Engineer: The target is the DUF1801 domain-containing protein, with this sequence: MPDRYRAVGERLHEIIKASSLALTPKVWYGMPGYAKDGKVVVFFRGAADERYMTLGFNETAHLDEGGLWPTAYALKELTAVEEAKIIEIVKRAVG

The starting minibinder is: NNSSSSSLSESEKFSILIEPSEEFMRERAEILKKAGGMSPSELEAAIEALNDRIDSEFQRAVSQ

Structure prediction before any mutation:
Amino acid sequence: MPDRYRAVGERLHEIIKASSLALTPKVWYGMPGYAKDGKVVVFFRGAADERYMTLGFNETAHLDEGGLWPTAYALKELTAVEEAKIIEIVKRAVG
Amino acid sequence: NNSSSSSLSESEKFSILIEPSEEFMRERAEILKKAGGMSPSELEAAIEALNDRIDSEFQRAVSQ
Repeated sequence: MPDRYRAVGERLHEIIKASSLALTPKVWYGMPGYAKDGKVVVFFRGAADERYMTLGFNETAHLDEGGLWPTAYALKELTAVEEAKIIEIVKRAVG
Repeated sequence: NNSSSSSLSESEKFSILIEPSEEFMRERAEILKKAGGMSPSELEAAIEALNDRIDSEFQRAVSQ
């Protein structure tokens, strides 16, 4: 993970873990992942050549809503606004 | 002095969590070089086994 994403990544790690006691950090295909009952629900990526970090959700996430819903988010900055949103989404995803 | 390995800070655990990215990508590339002799299912299983091994190494490192 490049240095410019490291500080944001560390904060993401803290807020995702705090969002639910059911989540356990794991390495998920070389990325930080967070699992419930051994199944990764949410993960994030910040590659050196990417314009933004990605916050992604696997099929195990309880995010179904109608016939179309997002399974990944672009994260450009992490202010209190984004933190509150991410906490809400992660709590829903975990169920 | 490593007598307090069970006292890793959350920052240290996060550093260990993100370190495997390069190892995973390097070893995944080695598997892909051999993929011509694999079915799609065999390739998927090999990459999954790599992921499981690297995660196991992480889990041991942060639980000491």

Analyst: Every structure and outcome here is a computer prediction, with no laboratory measurement behind it.

Engineer: With the starting design as the reference, what does glutamate 48 to proline do in the binder's second helix?

Analyst: Glu48 only grazes the target's Tyr29. The variant is expected to be a weaker binder. Proline grazes the same residue, so the likely cost is to the helix, where proline cannot donate the usual backbone hydrogen bond.

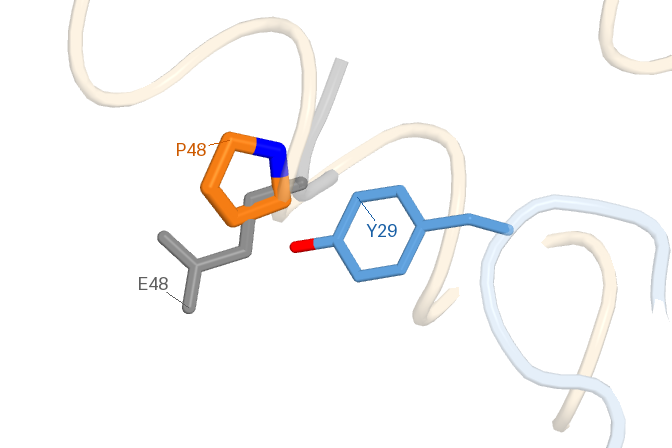
Glutamate 48 to proline beside target Tyr29, with the old side chain gray, the new one orange and target residues blue. Only one of the repeated predictions is pictured each time, with dashes for its possible hydrogen bonds; the discussion ignores those that don't recur across predictions.

Engineer: In the first helix, binder Leu17 rests against the target's Val27 and Pro32. What about leucine 17 to methionine?

Analyst: Predicted binding is about the same, so the reference stays. Methionine keeps target Pro32 and trades Val27 for Pro25, while binder Phe58 loses its contact with that Pro25. The gains and losses may cancel.

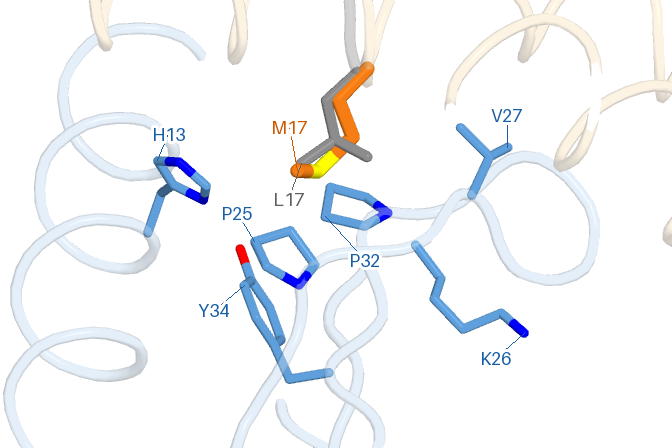
Leucine 17 to methionine, near target Pro25, Val27 and Pro32.

Engineer: And leucine 17 to alanine, at that same spot?

Analyst: This is expected to be a much weaker binder, and it cannot be placed reliably on the target. Since leucine and methionine both serve, alanine is probably too short to fill this hydrophobic space.

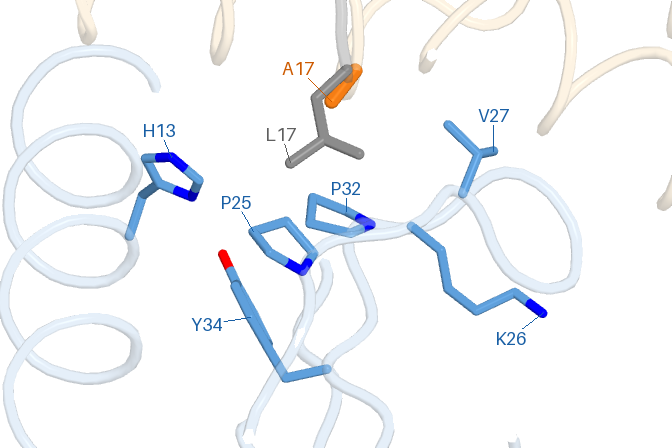
Leucine 17 to alanine, near target Pro25, Val27 and Pro32.

Engineer: Binder Ser15, also in the first helix, hydrogen-bonds to the target's Arg6. How does serine 15 to tryptophan fare?

Analyst: A weaker binder is expected. Tryptophan lies against Arg6, but the hydrogen bond is gone, and the bulky ring apparently does not make up for it.

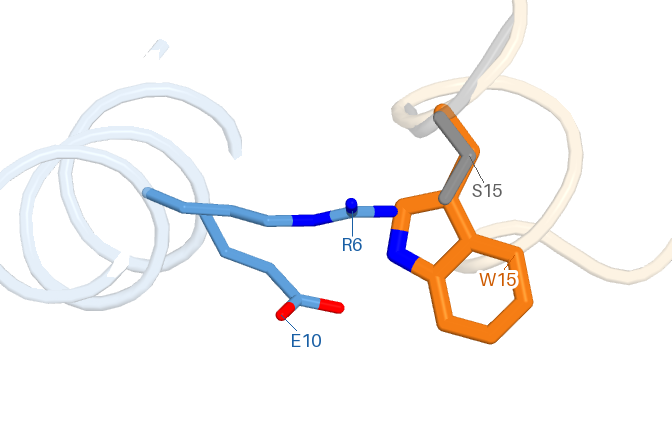
Serine 15 to tryptophan, with target Arg6 and Glu10.

Engineer: The next step is isoleucine 18 to glutamate, where the binder's first helix meets the target's Met1 and Arg6.

Analyst: The variant is expected to bind about as well as the reference and is not kept. Glutamate still touches Met1, hydrogen-bonds to its backbone and forms a salt bridge with Arg6. Binder Ser21 also gains a backbone hydrogen bond with target Gly30. The cost of stripping water from a charged group may offset these additions.

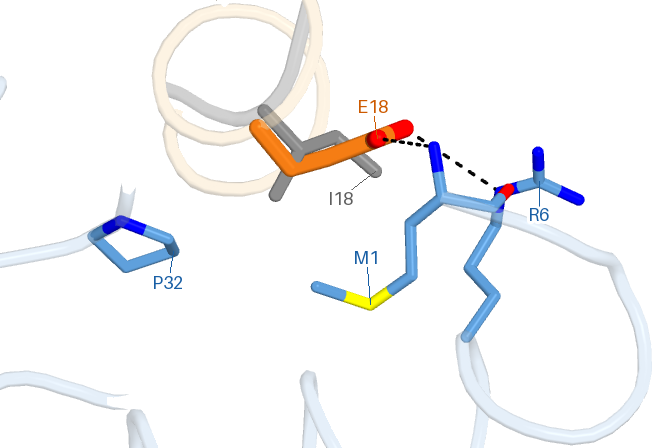
Isoleucine 18 to glutamate, with target Met1, Arg6 and Pro32.

Engineer: What about phenylalanine 24 to glycine together with isoleucine 47 to leucine?

Analyst: These binder residues, one on each helix, both press on target Tyr29, and Phe24 also covers target Gly30. The pair is expected to give a much weaker binder. Gly24 makes no lasting contact, and Leu47 only brushes Tyr29. Binder Pro20 and Phe58 lose target Val27 and Pro25 respectively, though binder Ile18 gains target Pro32. Losing the ring is a plausible cause, but neither swap is isolated.

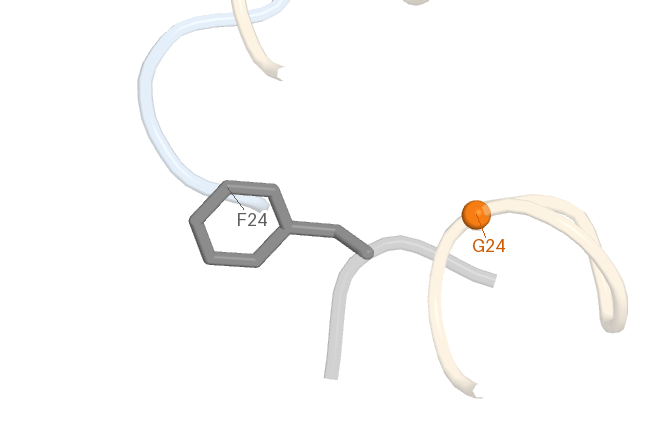
Phenylalanine 24 to glycine, with the old binder laid onto the new pose and no target residue close enough to draw.

Engineer: Binder Ser21, in the first helix, just skims the target's Gly30. What happens with serine 21 to alanine?

Analyst: It is expected to be a stronger binder and becomes the reference. Alanine settles against Gly30. Its methyl group probably suits the exposed surface of a glycine, and alanine also favors a helix more than serine does.

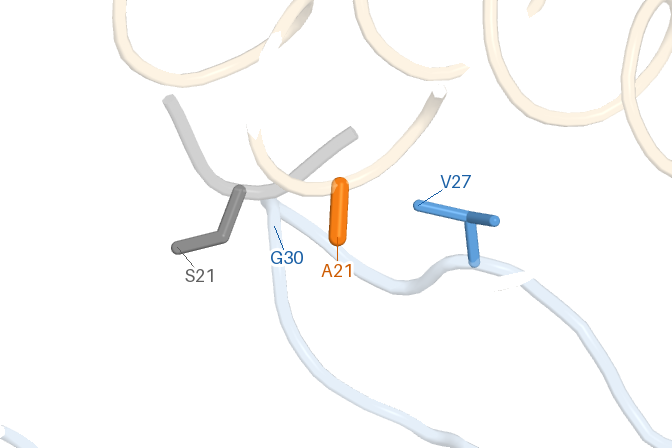
Serine 21 to alanine, with target Val27 and Gly30.

Engineer: Next come phenylalanine 24 to isoleucine and phenylalanine 58 to leucine.

Analyst: Binder Phe24 covers target Tyr29 and Gly30, while Phe58, on the binder's second helix, lies along the target strand at Pro25, Lys26 and Val27. A much weaker binder is expected, with no dependable bound arrangement. Smaller, branched side chains may cover these surfaces less well than rings, though the swaps cannot be judged separately.

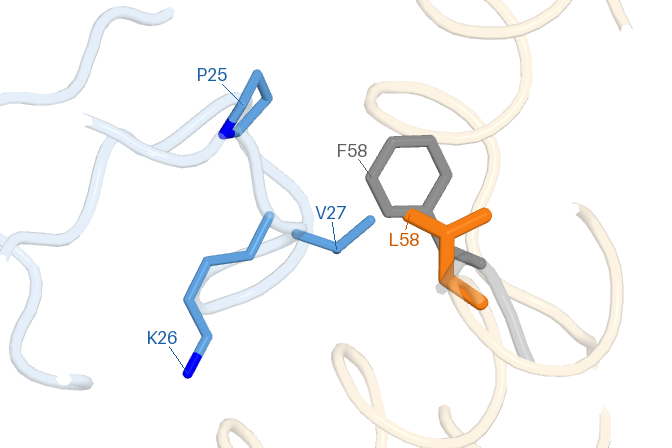
Phenylalanine 58 to leucine, with target Pro25, Lys26 and Val27.

Engineer: What about leucine 17 to methionine with phenylalanine 58 to tyrosine?

Analyst: Binder Leu17 touches target Val27 and Pro32, and binder Phe58 spans target Pro25 to Val27. The result is expected to be a stronger binder, so both swaps join Ala21 in the reference. Met17 now reaches target His13, Pro25, Lys26, Pro32 and Tyr34, while Tyr58 keeps the old ring's partners. Methionine alone made little difference earlier, so the gain may come from tyrosine or from the combination.

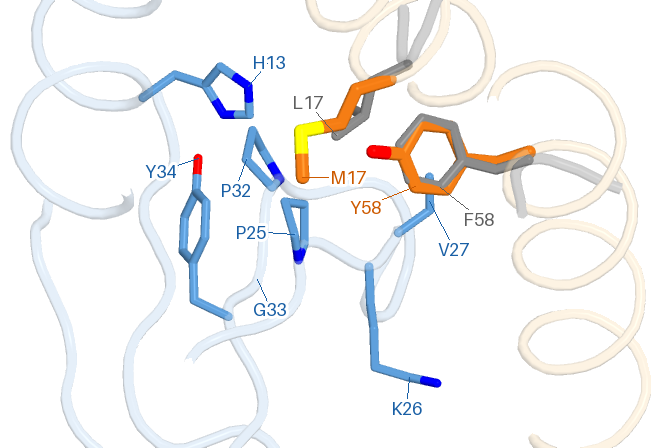
Leucine 17 to methionine and phenylalanine 58 to tyrosine, near target His13, Pro25, Lys26, Val27, Pro32 and Tyr34.

Engineer: This step pairs phenylalanine 14 to histidine with tyrosine 58 to phenylalanine.

Analyst: On the binder's first helix, Phe14 nestles against target Gly9, Glu10, His13 and Phe44, while binder Tyr58 lies on the target strand. The variant is expected to be a far weaker binder. Phe58 keeps the strand contacts, but His14 loses target Phe44. Binder Glu10 trades its salt bridge with target Lys17 for simple contact and gains hydrogen bonds to target His13. Binder Ser11 loses its bond to target Glu10, and binder Met17 leaves His13. These shifts suggest that polar histidine fits poorly, though removing the tyrosine hydroxyl may contribute.

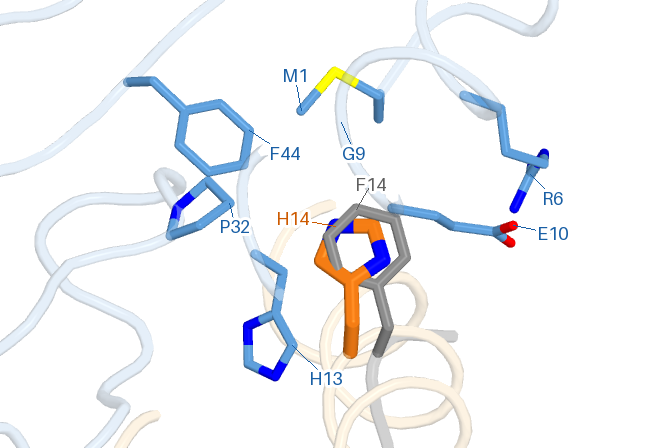
Phenylalanine 14 to histidine, near target Gly9, Glu10, His13 and Phe44.

Engineer: How about glutamate 48 to threonine with tyrosine 58 to arginine?

Analyst: The glutamate grazes target Tyr29, and the tyrosine covers target Pro25 to Val27. Expected binding is much weaker, and no trustworthy complex emerges. Arginine would replace a ring with a positive charge near target Lys26, and threonine is less suited to a helix, so either could matter.

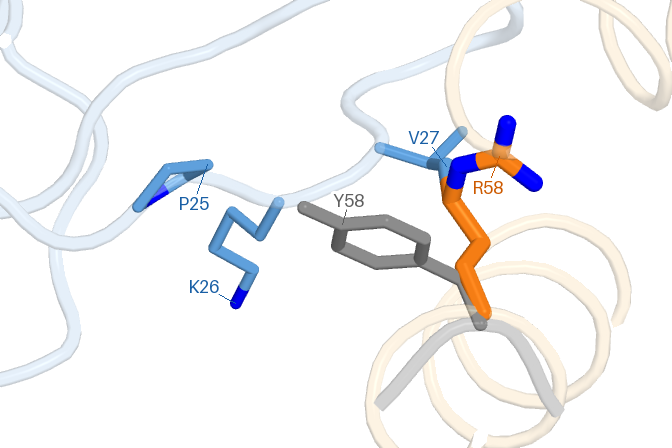
Tyrosine 58 to arginine, with target Pro25, Lys26 and Val27.

Engineer: Binder Pro40, in the second helix, has no stable contact with the target. What does proline 40 to alanine do?

Analyst: Predicted binding is essentially unchanged, and the reference stands. Alanine makes no lasting contact either, which probably explains it.

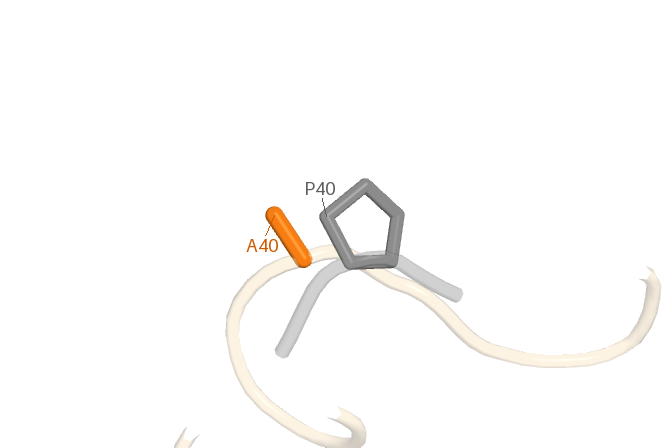
Proline 40 to alanine, with no target residue close enough to draw.

Engineer: And isoleucine 18 to aspartate with asparagine 51 to leucine?

Analyst: Binder Ile18 touches target Met1 and Arg6. Asn51, on the binder's second helix, rests on target Tyr29 and hydrogen-bonds to its backbone. This is expected to be a much weaker binder, without a reliable placement. Leucine's side chain cannot make that bond, and aspartate may be too short to do what glutamate did at position 18. Their shares of the loss are unknown.

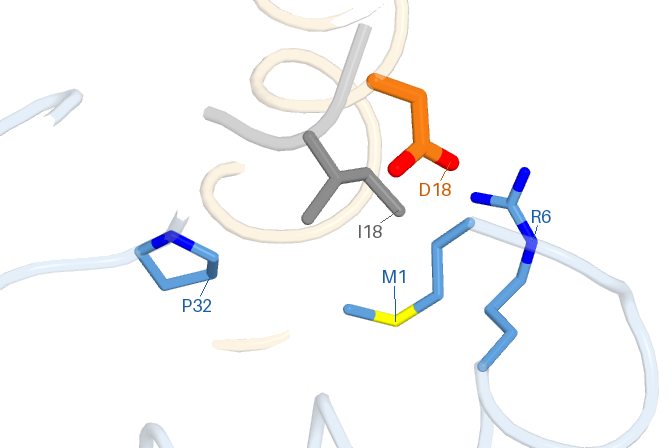
Isoleucine 18 to aspartate, with the variant laid onto the earlier design's pose beside target Met1, Arg6 and Pro32.

Engineer: Late in the second helix, binder Val62 makes no consistent target contact. What about valine 62 to isoleucine?

Analyst: A comparable binder is expected, so valine stays. Isoleucine also fails to engage the target, and its extra carbon seems to add nothing.

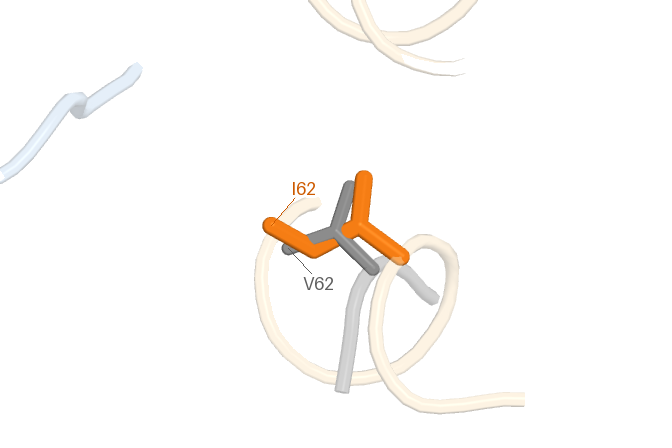
Valine 62 to isoleucine, with no target residue within drawing range.

Engineer: What comes of alanine 21 to serine plus tyrosine 58 to serine?

Analyst: In this reference, binder Ala21 only skims target Gly30, while binder Tyr58 covers target Pro25 to Val27. The variant is expected to be a far weaker binder, and its position on the target is uncertain. It undoes an earlier gain and removes a large ring, and both probably cost something.

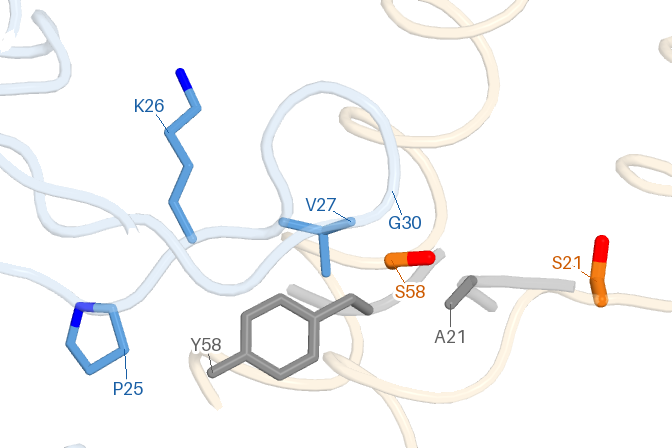
Tyrosine 58 to serine and alanine 21 to serine, with target Pro25, Lys26, Val27 and Gly30.

Engineer: Next are serine 11 to tryptophan and phenylalanine 14 to arginine, both in the binder's first helix.

Analyst: Ser11 hydrogen-bonds to target Glu10, and Phe14 sits among target Gly9, Glu10, His13 and Phe44. A much weaker binder is expected, with no convincing docked structure. Crowding at position 11 or a buried charge at position 14 could be responsible.

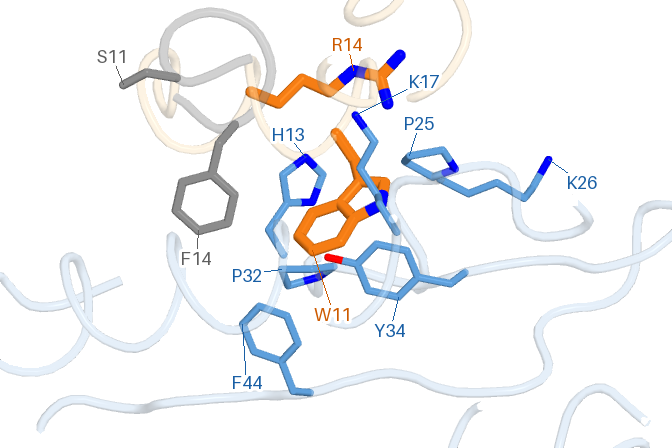
Phenylalanine 14 to arginine and serine 11 to tryptophan, with the variant laid onto the earlier design's pose near target His13, Lys17 and Phe44.

Engineer: Binder Ser7 lies in a loop, without lasting target contact. What about serine 7 to glutamine?

Analyst: It is expected to bind about equally well, and the swap is not kept. Glutamine finds no regular partner either, likely because this position lies outside the interface.

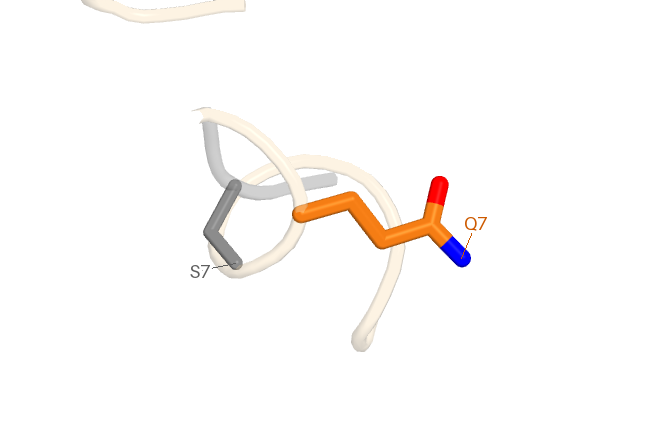
Serine 7 to glutamine, with the old binder laid onto the new pose and no target residue near enough to draw.

Engineer: Which design comes out best overall?

Analyst: The one carrying Met17, Ala21 and Tyr58, which is expected to be a stronger binder than the start and has a confidently predicted interface. Its sequence is: NNSSSSSLSESEKFSIMIEPAEEFMRERAEILKKAGGMSPSELEAAIEALNDRIDSEYQRAVSQ

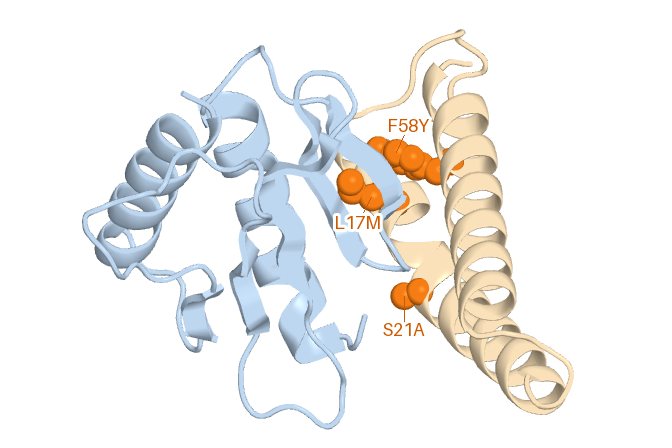
The whole final complex, with the target pale blue, the binder pale orange and side chains that differ from the start as orange spheres.

Engineer: So what does this target want from a binder?

Analyst: On the binder's first helix, the predictions favor a long hydrophobic side chain at 17 against target Pro32, and alanine at 21 near target Gly30. They also favor binder rings: Phe14 against the target helix and Phe44, Phe24 over target Tyr29, and Tyr58 along target Pro25 to Val27, although that evidence comes from paired swaps. Binder position 18 accepts isoleucine or glutamate.

The favored design also keeps polar links. Binder Glu10 and Asp55 form salt bridges with target Lys17 and Lys26, binder Ser11 bonds to target Glu10, and binder Asn51, Asp55 and Gln59 bond to the target's backbone. In the binder, the predictions argue against proline at 48, tryptophan at 15, shrinking residue 17, and trading the interface rings for small, polar or charged side chains.